# Substitution series of a nanobody designed against a LuxR-family regulator

The target is a putative LuxR-family transcriptional regulator from Cyanophyceae.

Target sequence: MAQPGPAFPGPSPAFSPGVSAAGTPPVATPAEARVLGLVCRGHSNRDIATALVVSVRTVESHISSLLAKTGCRNRTQLLIWALSAE

Starting nanobody, numbered sequentially along the chain: QVQLQESGGGLVQPGGSLRLSCAASGFTSIRYVDSWVRQAPGEGREWVSDITSGRGLHFYADSVKGRFTIARDNVKNTLYLLMDSLKSDDTAVYYCARLEIQGGEGVTVRLHWGQGTQVTVSS

In silico complex, binder last:
């Protein structure tokens, strides 16, 4: 039986996003891939901005680029896209 | 009822290798993120790696990048962490976790944890 655990670990500078190029969208930049990884872990845009030491506006810009590159209409669809088969 | 069960931990010398497994059962969602998270003695939990369902996007903490490989066998519903070039700093309890996403366009999120498996890197 799964233990009721704490919330998923929050973003941390010590947890550098470490995004591998393997398994990311073909046209995603390294910065976009870092943002995508944090979206997949359920982090808010504010949490992502804090973790990457950038503004929330910068995070929003990366998400908008990912939406365009993946054909998704919004952040929820981007998450579903990342979790779905090709 | 859902379960995550880790195995494969043990005592290994620096520079050695281990493969951790996490068997998942009872889950019904096809959308999830599987993760490895570790906790060293007296420290908080440290995220190690993720892999997504479906297309299998995967991500690594910088501290393990190039040494660890996350993988999933969808037929066996088993998550793996292949650990090479182990260091004493890798000594920790390793947990697998699944962030399950339910519903169609409405998103419901549930986080599940395994019990953990001990990895000890010592000469």
């Amino acid at each position: 039986m799964a233990q009721p655990g704490p919330a998923f670990p929050g973003p941390s500078p010590a947890f550098s996003p470490g995004v591998s190029a393997a398994g990311t969208p073909p046209v995603a930049t390294p910065a976009e891939a870092r943002v995508l990884g944090l979206v997949c872990r359920g982090h808010s845009n504010r949490d992502i901005a804090t973790a990457l030491v950038v503004s929330v506006r910068t995070v929003e810009s990366h998400i908008s680029s990912l939406l365009a590159k993946t054909g998704c209409r919004n952040r929820t669809q981007l998450l579903i896209w990342a979790l779905s088969a090709e | 009822q859902v379960q995550l069960q880790e195995s494969g931990g043990g005592l290994v010398q620096p520079g050695g290798s281990l493969r951790l497994s996490c068997a998942a059962s009872g889950f019904t969602s096809i959308r999830y993120v599987d993760s490895w998270v570790r906790q060293a003695p007296g420290e908080g939990r440290e995220w190690v790696s993720d892999i997504t369902s479906g297309r299998g996007l995967h991500f690594y903490a910088d501290s393990v990048k190039g040494r660890f490989t996350i993988a999933r066998d969808n037929v066996k519903n088993t998550l793996y962490l292949l650990m090479d070039s182990l260091k004493s700093d890798d000594t920790a309890v390793y947990y697998c976790a699944r962030l399950e996403i339910q519903g169609g366009e409405g998103v419901t999120v549930r986080l599940h944890w395994g019990q953990g498996t001990q990895v000890t890197v010592s000469s």

All structures and outcomes described here are computed predictions, untested by experiment.

(1) The first mutant carries L57Y and F59D in the binder's CDR2. Leu57 rests on target Thr24 and Ala82, and Phe59 on target Val19, Leu36 and Gly37. The pair seems to diminish predicted affinity sharply, and the starting design is kept. No reliable binding mode emerges. A carboxylate probably suits the nonpolar patch under Phe59 poorly, although the larger Tyr57 may contribute.

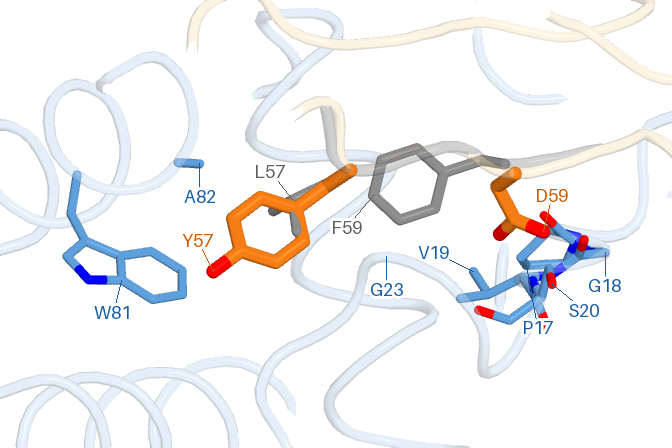
L57Y and F59D overlaid on the earlier pose near target Val19, Ser20, Trp81 and Ala82, with old side chains gray, new ones orange and target residues blue. Dashes in these pictures mark polar contacts in a single prediction; the description keeps to bonds found in a majority of the models.

(2) T52M and R55N also alter CDR2. Thr52 contacts target Cys40 and Leu83 and hydrogen-bonds to the backbone of target Ala82. Arg55 lies against target Trp81, Ala82 and Glu86 and hydrogen-bonds to the target backbone at Trp81 and Ser84. Set against the best design so far, this mutant is predicted to be a much weaker binder and is dropped. It cannot be placed with confidence. Methionine lacks the hydroxyl and asparagine lacks arginine's reach, so either could disrupt the bonds around the end of the target's last helix.

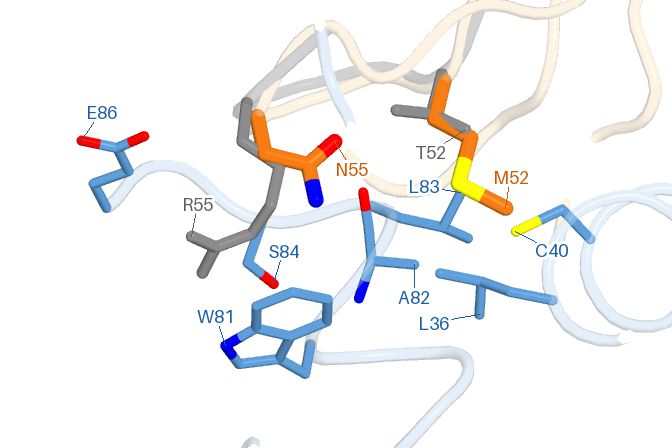
T52M and R55N overlaid on the earlier pose, with target Cys40, Trp81, Ala82 and Ser84.

(3) H58I changes a CDR2 residue that grazes target Ser20, and G103L a CDR3 residue with no persistent target contact. The mutant gives a predicted affinity gain, and both substitutions are carried forward. Leu103 now lies against target Ile80, while Ile58 has no steady partner. Leu57 gains target Trp81, whereas Arg31 loses target Ile80 and Phe59 loses target Val19. The new aliphatic contact at position 103 is a plausible cause, but the two substitutions are not tested separately.

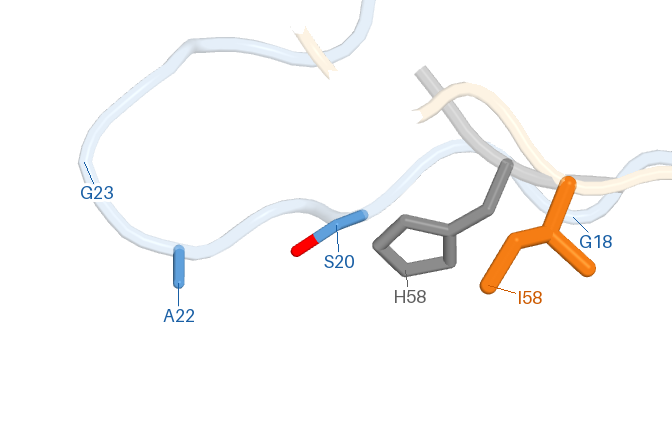
H58I with target Gly18, Ser20, Ala22 and Gly23.

(4) T52Y alone replaces the CDR2 threonine that contacts target Cys40 and Leu83 and bonds to the backbone of target Ala82. The result is likely a far poorer binder than the best design so far, according to the model, and is discarded. No dependable pose is found. The site probably has room for a small hydroxyl-bearing side chain but not for an aromatic ring.

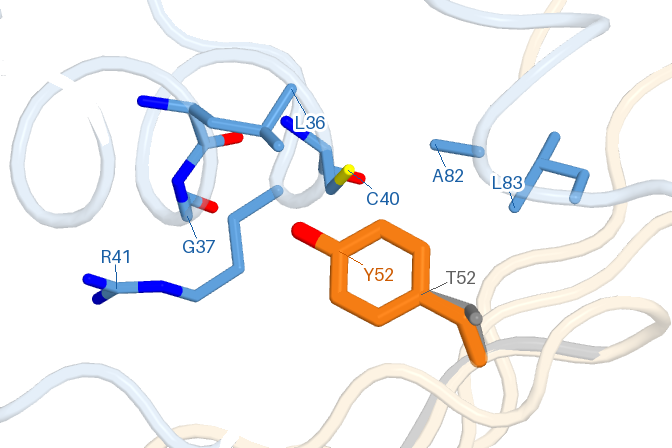
T52Y overlaid on the earlier pose, with target Cys40, Ala82 and Leu83.

(5) I30L changes a CDR1 residue that only brushes target Leu83. It seems to leave predicted affinity intact and is not adopted. Leu30 makes the same marginal contact, which suggests that side-chain branching matters little at this edge of the interface.

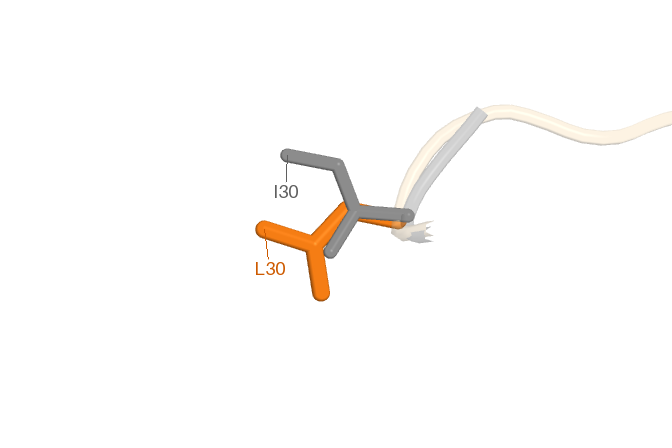
I30L, with no target residue near enough to be drawn.

(6) T52F is combined with V107P in CDR3. Thr52 engages target Cys40, Ala82 and Leu83, and Val107 rests on target Thr76. Compared with the best design so far, the mutant is a much weaker predicted binder and is set aside. Its placement is uncertain. As with tyrosine, a ring at position 52 probably crowds the site and removes the backbone bond, and proline may also distort CDR3.

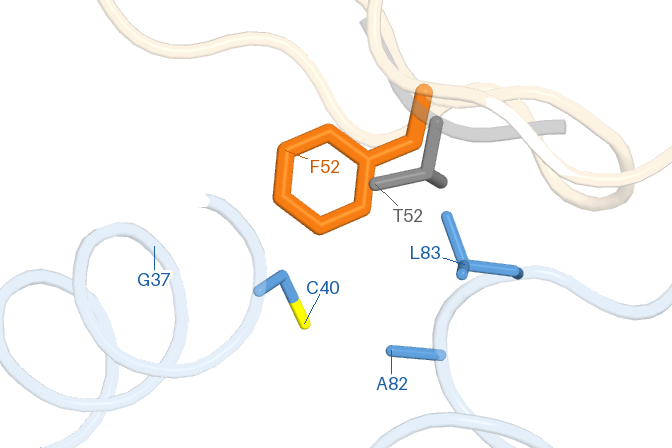
T52F with target Gly37, Cys40, Ala82 and Leu83.

(7) S53M and F59D both lie in CDR2. Ser53 hydrogen-bonds to the backbone of target Leu83, and Phe59 covers target Leu36 and Gly37. A large loss of predicted affinity follows, and neither substitution is kept. The model settles on no clear pose. Removing the serine hydroxyl or putting a charge against a nonpolar helix face could each be responsible.

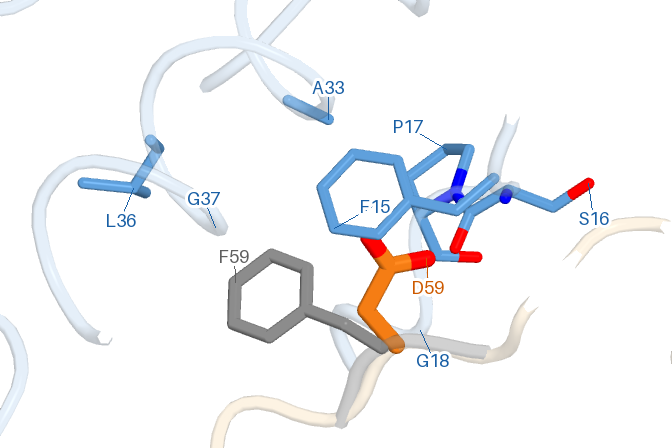
F59D overlaid on the earlier pose, with target Ala33, Leu36 and Gly37.

(8) S53A and R55T shorten two CDR2 side chains. Ser53 bonds to the target backbone at Leu83, and Arg55 does so at Trp81 and Ser84 while forming a salt bridge with target Glu86. The mutant is expected to bind far more poorly than the best design so far and is dropped. No trustworthy complex is obtained. Since both new residues are smaller, lost polar interactions are a likelier cause than crowding, though the share of each is unknown.

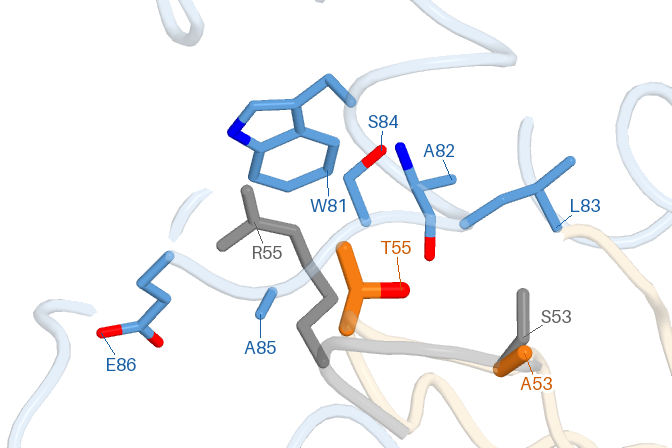
S53A and R55T overlaid on the earlier pose, with target Trp81, Leu83, Ser84 and Glu86.

(9) I101L alters a CDR3 residue seated on target Leu79 and Leu83. It seems to enhance predicted affinity and joins the best design so far. Leu101 keeps both contacts and adds target Ile80. Elsewhere, Arg31 gains a hydrogen bond to target Ser84, Val33 reaches target Leu83, and framework Val37 meets target Phe8. Moving the branch one carbon outward probably fits this hydrophobic helix face better.

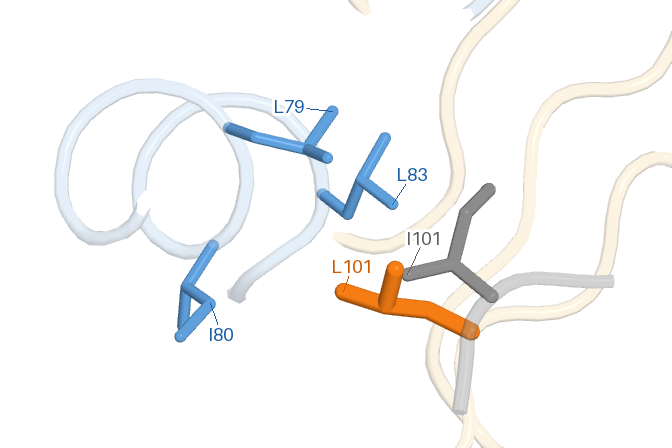
I101L with target Leu79, Ile80 and Leu83.

(10) R31V replaces the CDR1 arginine that lies along target Leu83 and hydrogen-bonds to target Ser84. Set against the best design so far, the mutant is modelled as a much weaker binder, so Arg31 stays. Val31 still touches target Leu83, but the hydrogen bond is gone and Leu101 loses target Ile80. Nonpolar contact alone appears insufficient here, whereas arginine offers both a long aliphatic stem and a polar tip.

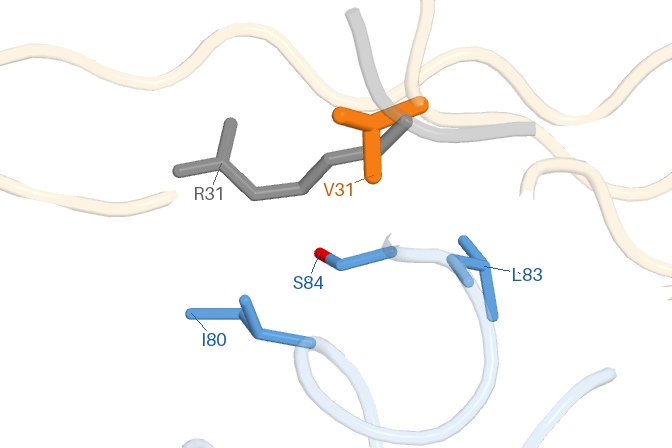
R31V with target Ile80, Leu83 and Ser84.

(11) L111D changes a CDR3 residue in contact with target Ala7 and Phe8. It gives a predicted affinity loss and is not kept. Asp111 makes no lasting contact and the pose shifts. Ser35 and Val37 both lose target Phe8, and Arg31 loses its bond to target Ser84. A charged group is presumably a poor partner for this nonpolar stretch near the target's N-terminus.

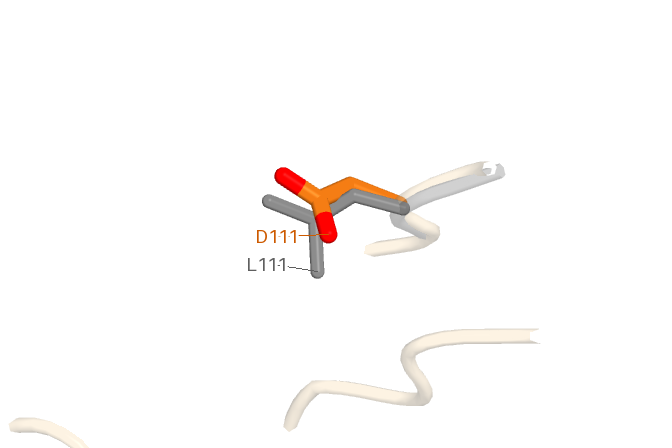
L111D, with the old binder overlaid on the new pose and no target residue near enough to be drawn.

(12) L99Y and R110E both lie in CDR3. Leu99 touches target Phe8 and Arg41, while Arg110 has no stable target partner. The mutant is predicted to bind better than the best design so far, and both substitutions are carried forward. In a shifted pose, Tyr99 lies against target Arg41 and Glu110 remains unengaged. Phe59 gains target Ala33 and Val109 gains target Gly42, while Val33 loses target Leu83, and Ser35 and Val37 lose target Phe8. An aromatic ring may suit the arginine's flat cationic group, but an indirect effect of the charge reversal at position 110 cannot be excluded.

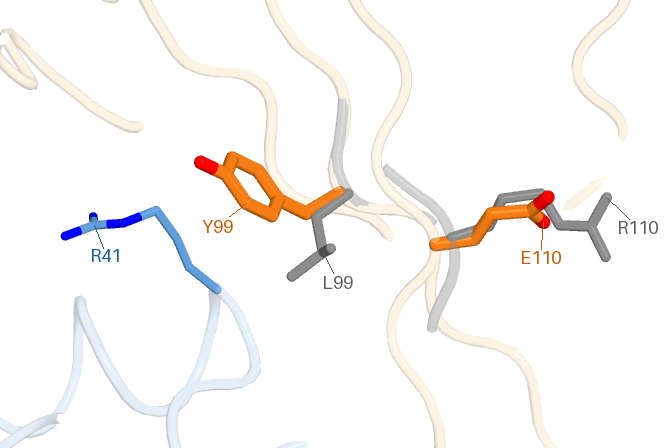
L99Y and R110E with target Arg41, the old binder overlaid on the new pose.

(13) I30M in CDR1 is paired with V109A in CDR3. Ile30 skims target Leu83, and Val109 sits on target Gly42. The pair seems to diminish predicted affinity greatly and is discarded. Met30 remains marginal, and Ala109 only grazes target Arg41. The pose moves, with Val107 gaining target Leu79 and Arg31 losing its bond to target Ser84. Alanine may be too short to brace CDR3 against the target, although Met30 could also disturb the adjacent Arg31.

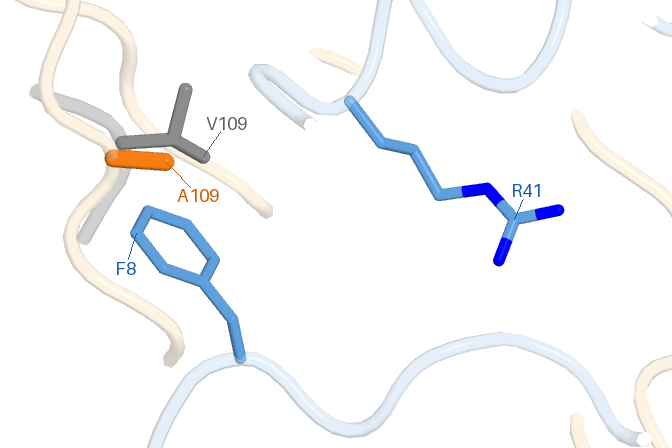
V109A with target Phe8 and Arg41, the old binder overlaid on the new pose.

(14) V109I adds one carbon to the CDR3 residue that rests on target Gly42. Relative to the best design so far, the mutant is predicted to be a roughly equivalent binder, and Val109 is retained. The pose adjusts, and Ile109 lightly touches target Cys40, Arg41, Gly42 and Leu79. Several glancing contacts may roughly make up for one firmer contact.

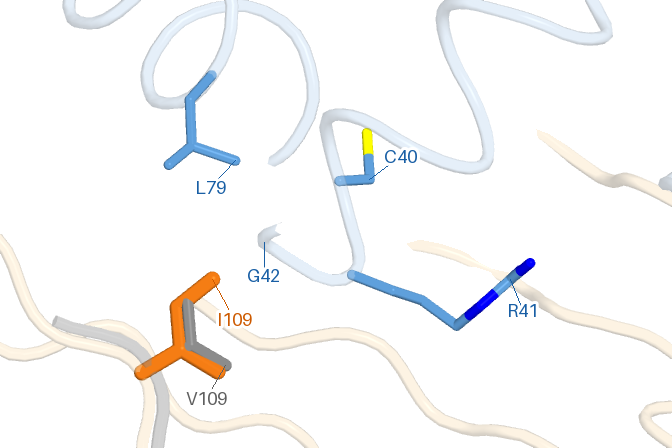
V109I with target Cys40, Arg41, Gly42 and Leu79, the old binder overlaid on the new pose.

(15) D50R in CDR2 accompanies L103D in CDR3. Asp50 forms a salt bridge with target Arg41, and Leu103 contacts target Ile80. The mutant shows a large predicted affinity loss and is dropped. No convincing pose remains. Arg50 would face a like charge and Asp103 a hydrophobic side chain, so either mismatch could account for the loss.

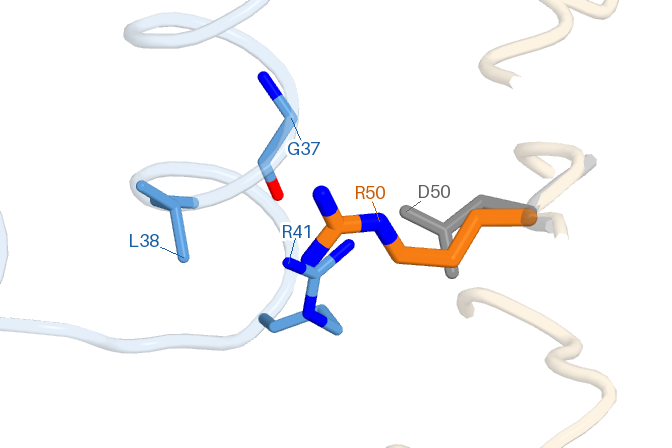
D50R overlaid on the earlier pose, with target Gly37, Leu38 and Arg41.

(16) V33A shortens a CDR1 residue lying on target Cys40, and V107I enlarges a CDR3 residue that brushes target Thr76 and Leu79. Predicted binding is about on par with the best design so far, which stays unchanged. The pose shifts, Ala33 still contacts target Cys40, and Ile107 settles on target Thr76. Both positions may tolerate modest changes in nonpolar size, or the two effects may cancel.

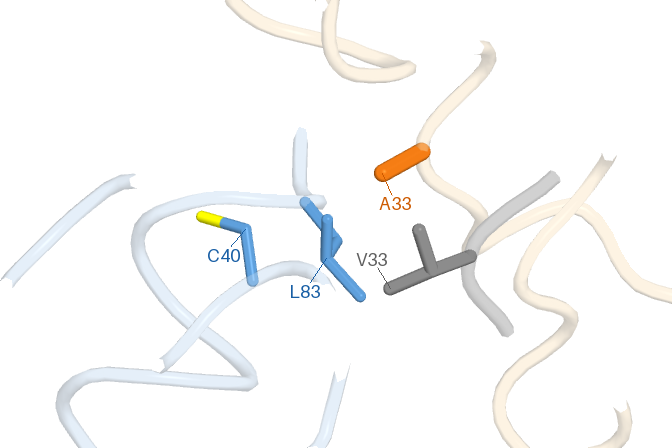
V33A with target Cys40 and Leu83.

(17) S53Y and G54M enlarge adjacent CDR2 residues. Ser53 bonds to the backbone of target Leu83, and Gly54 lightly touches target Leu83, Ser84 and Ala85. The pair seems to reduce predicted affinity severely and is not kept. Tyr53 has no steady contact, while Met54 lies on target Ser84 and Ala85. In the shifted pose, Val33, Leu101 and Val107 gain target Leu83, Ile80 and Thr76, respectively. However, Arg31 loses target Leu83, Thr52 its bond to target Ala82, and Arg55 its main-chain bond with target Ser84. The added packing apparently cannot replace the hydrogen bonds.

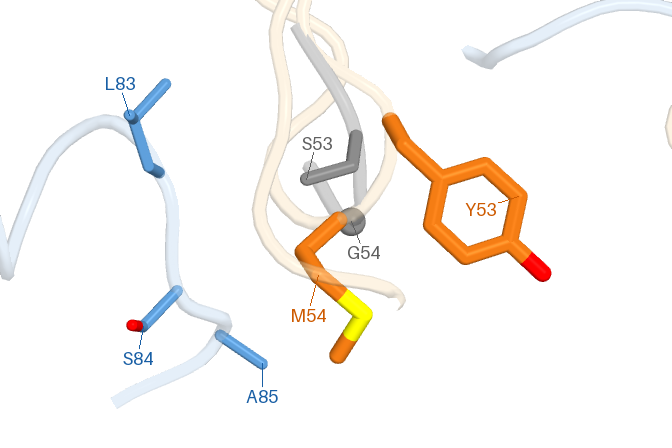
S53Y and G54M with target Leu83, Ser84 and Ala85, the old binder overlaid on the new pose.

(18) D50W in CDR2 and Y99I in CDR3 replace two partners of target Arg41, the salt-bridging Asp50 and the aromatic Tyr99. Set against the best design so far, the mutant is computed to be a much weaker binder and is discarded. Its binding mode is unresolved. As with D50R, loss of the salt bridge is a plausible cause, possibly compounded by tryptophan's bulk or by removal of the ring at position 99.

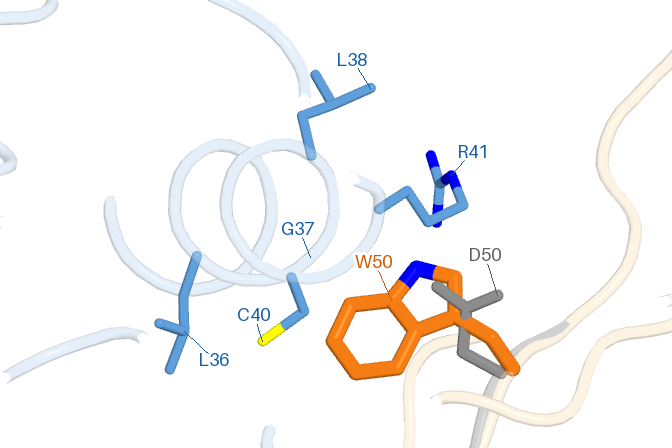
D50W overlaid on the earlier pose, with target Gly37, Cys40 and Arg41.

The best design overall is mutant 12, which carries H58I, L99Y, I101L, G103L and R110E. It is predicted to bind far better than the starting design, and its interface is modelled with confidence.

Final sequence: QVQLQESGGGLVQPGGSLRLSCAASGFTSIRYVDSWVRQAPGEGREWVSDITSGRGLIFYADSVKGRFTIARDNVKNTLYLLMDSLKSDDTAVYYCARYELQLGEGVTVELHWGQGTQVTVSS

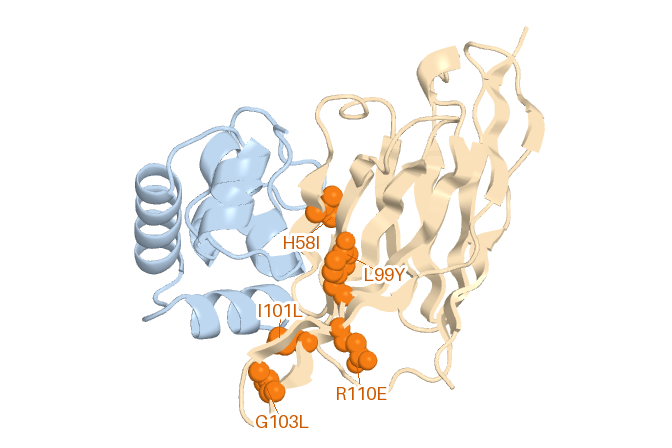
The whole final complex, with the target pale blue, the binder pale orange and side chains that differ from the start as orange spheres.

The predictions favor a binder that holds the end of the target's last helix through polar interactions. Small hydroxyl-bearing residues at positions 52 and 53 bond to the target backbone at Ala82 and Leu83. Arg55 adds further backbone bonds and a salt bridge to target Glu86, and Arg31 reaches target Ser84. Along the side of that helix, leucines at positions 101 and 103 cover target Leu79, Ile80 and Leu83.

On the other contacted helix, the favored arrangement surrounds target Arg41 with the acidic Asp50 and the aromatic Trp47 and Tyr99. Phe59 covers target Ala33, Leu36 and Gly37, and framework Asp62 pairs with target Arg34. A small nonpolar residue at position 33 suits target Cys40, and valine or isoleucine serves at position 109.

Single substitutions argue against a bulky ring at position 52, a short nonpolar residue at 31 and an acid at 111. Paired substitutions, whose individual effects are less certain, also argue against losing the acid at 50, changing Ser53, enlarging Gly54, shortening Arg55 or Val109, and placing acids at the hydrophobic positions 59 and 103.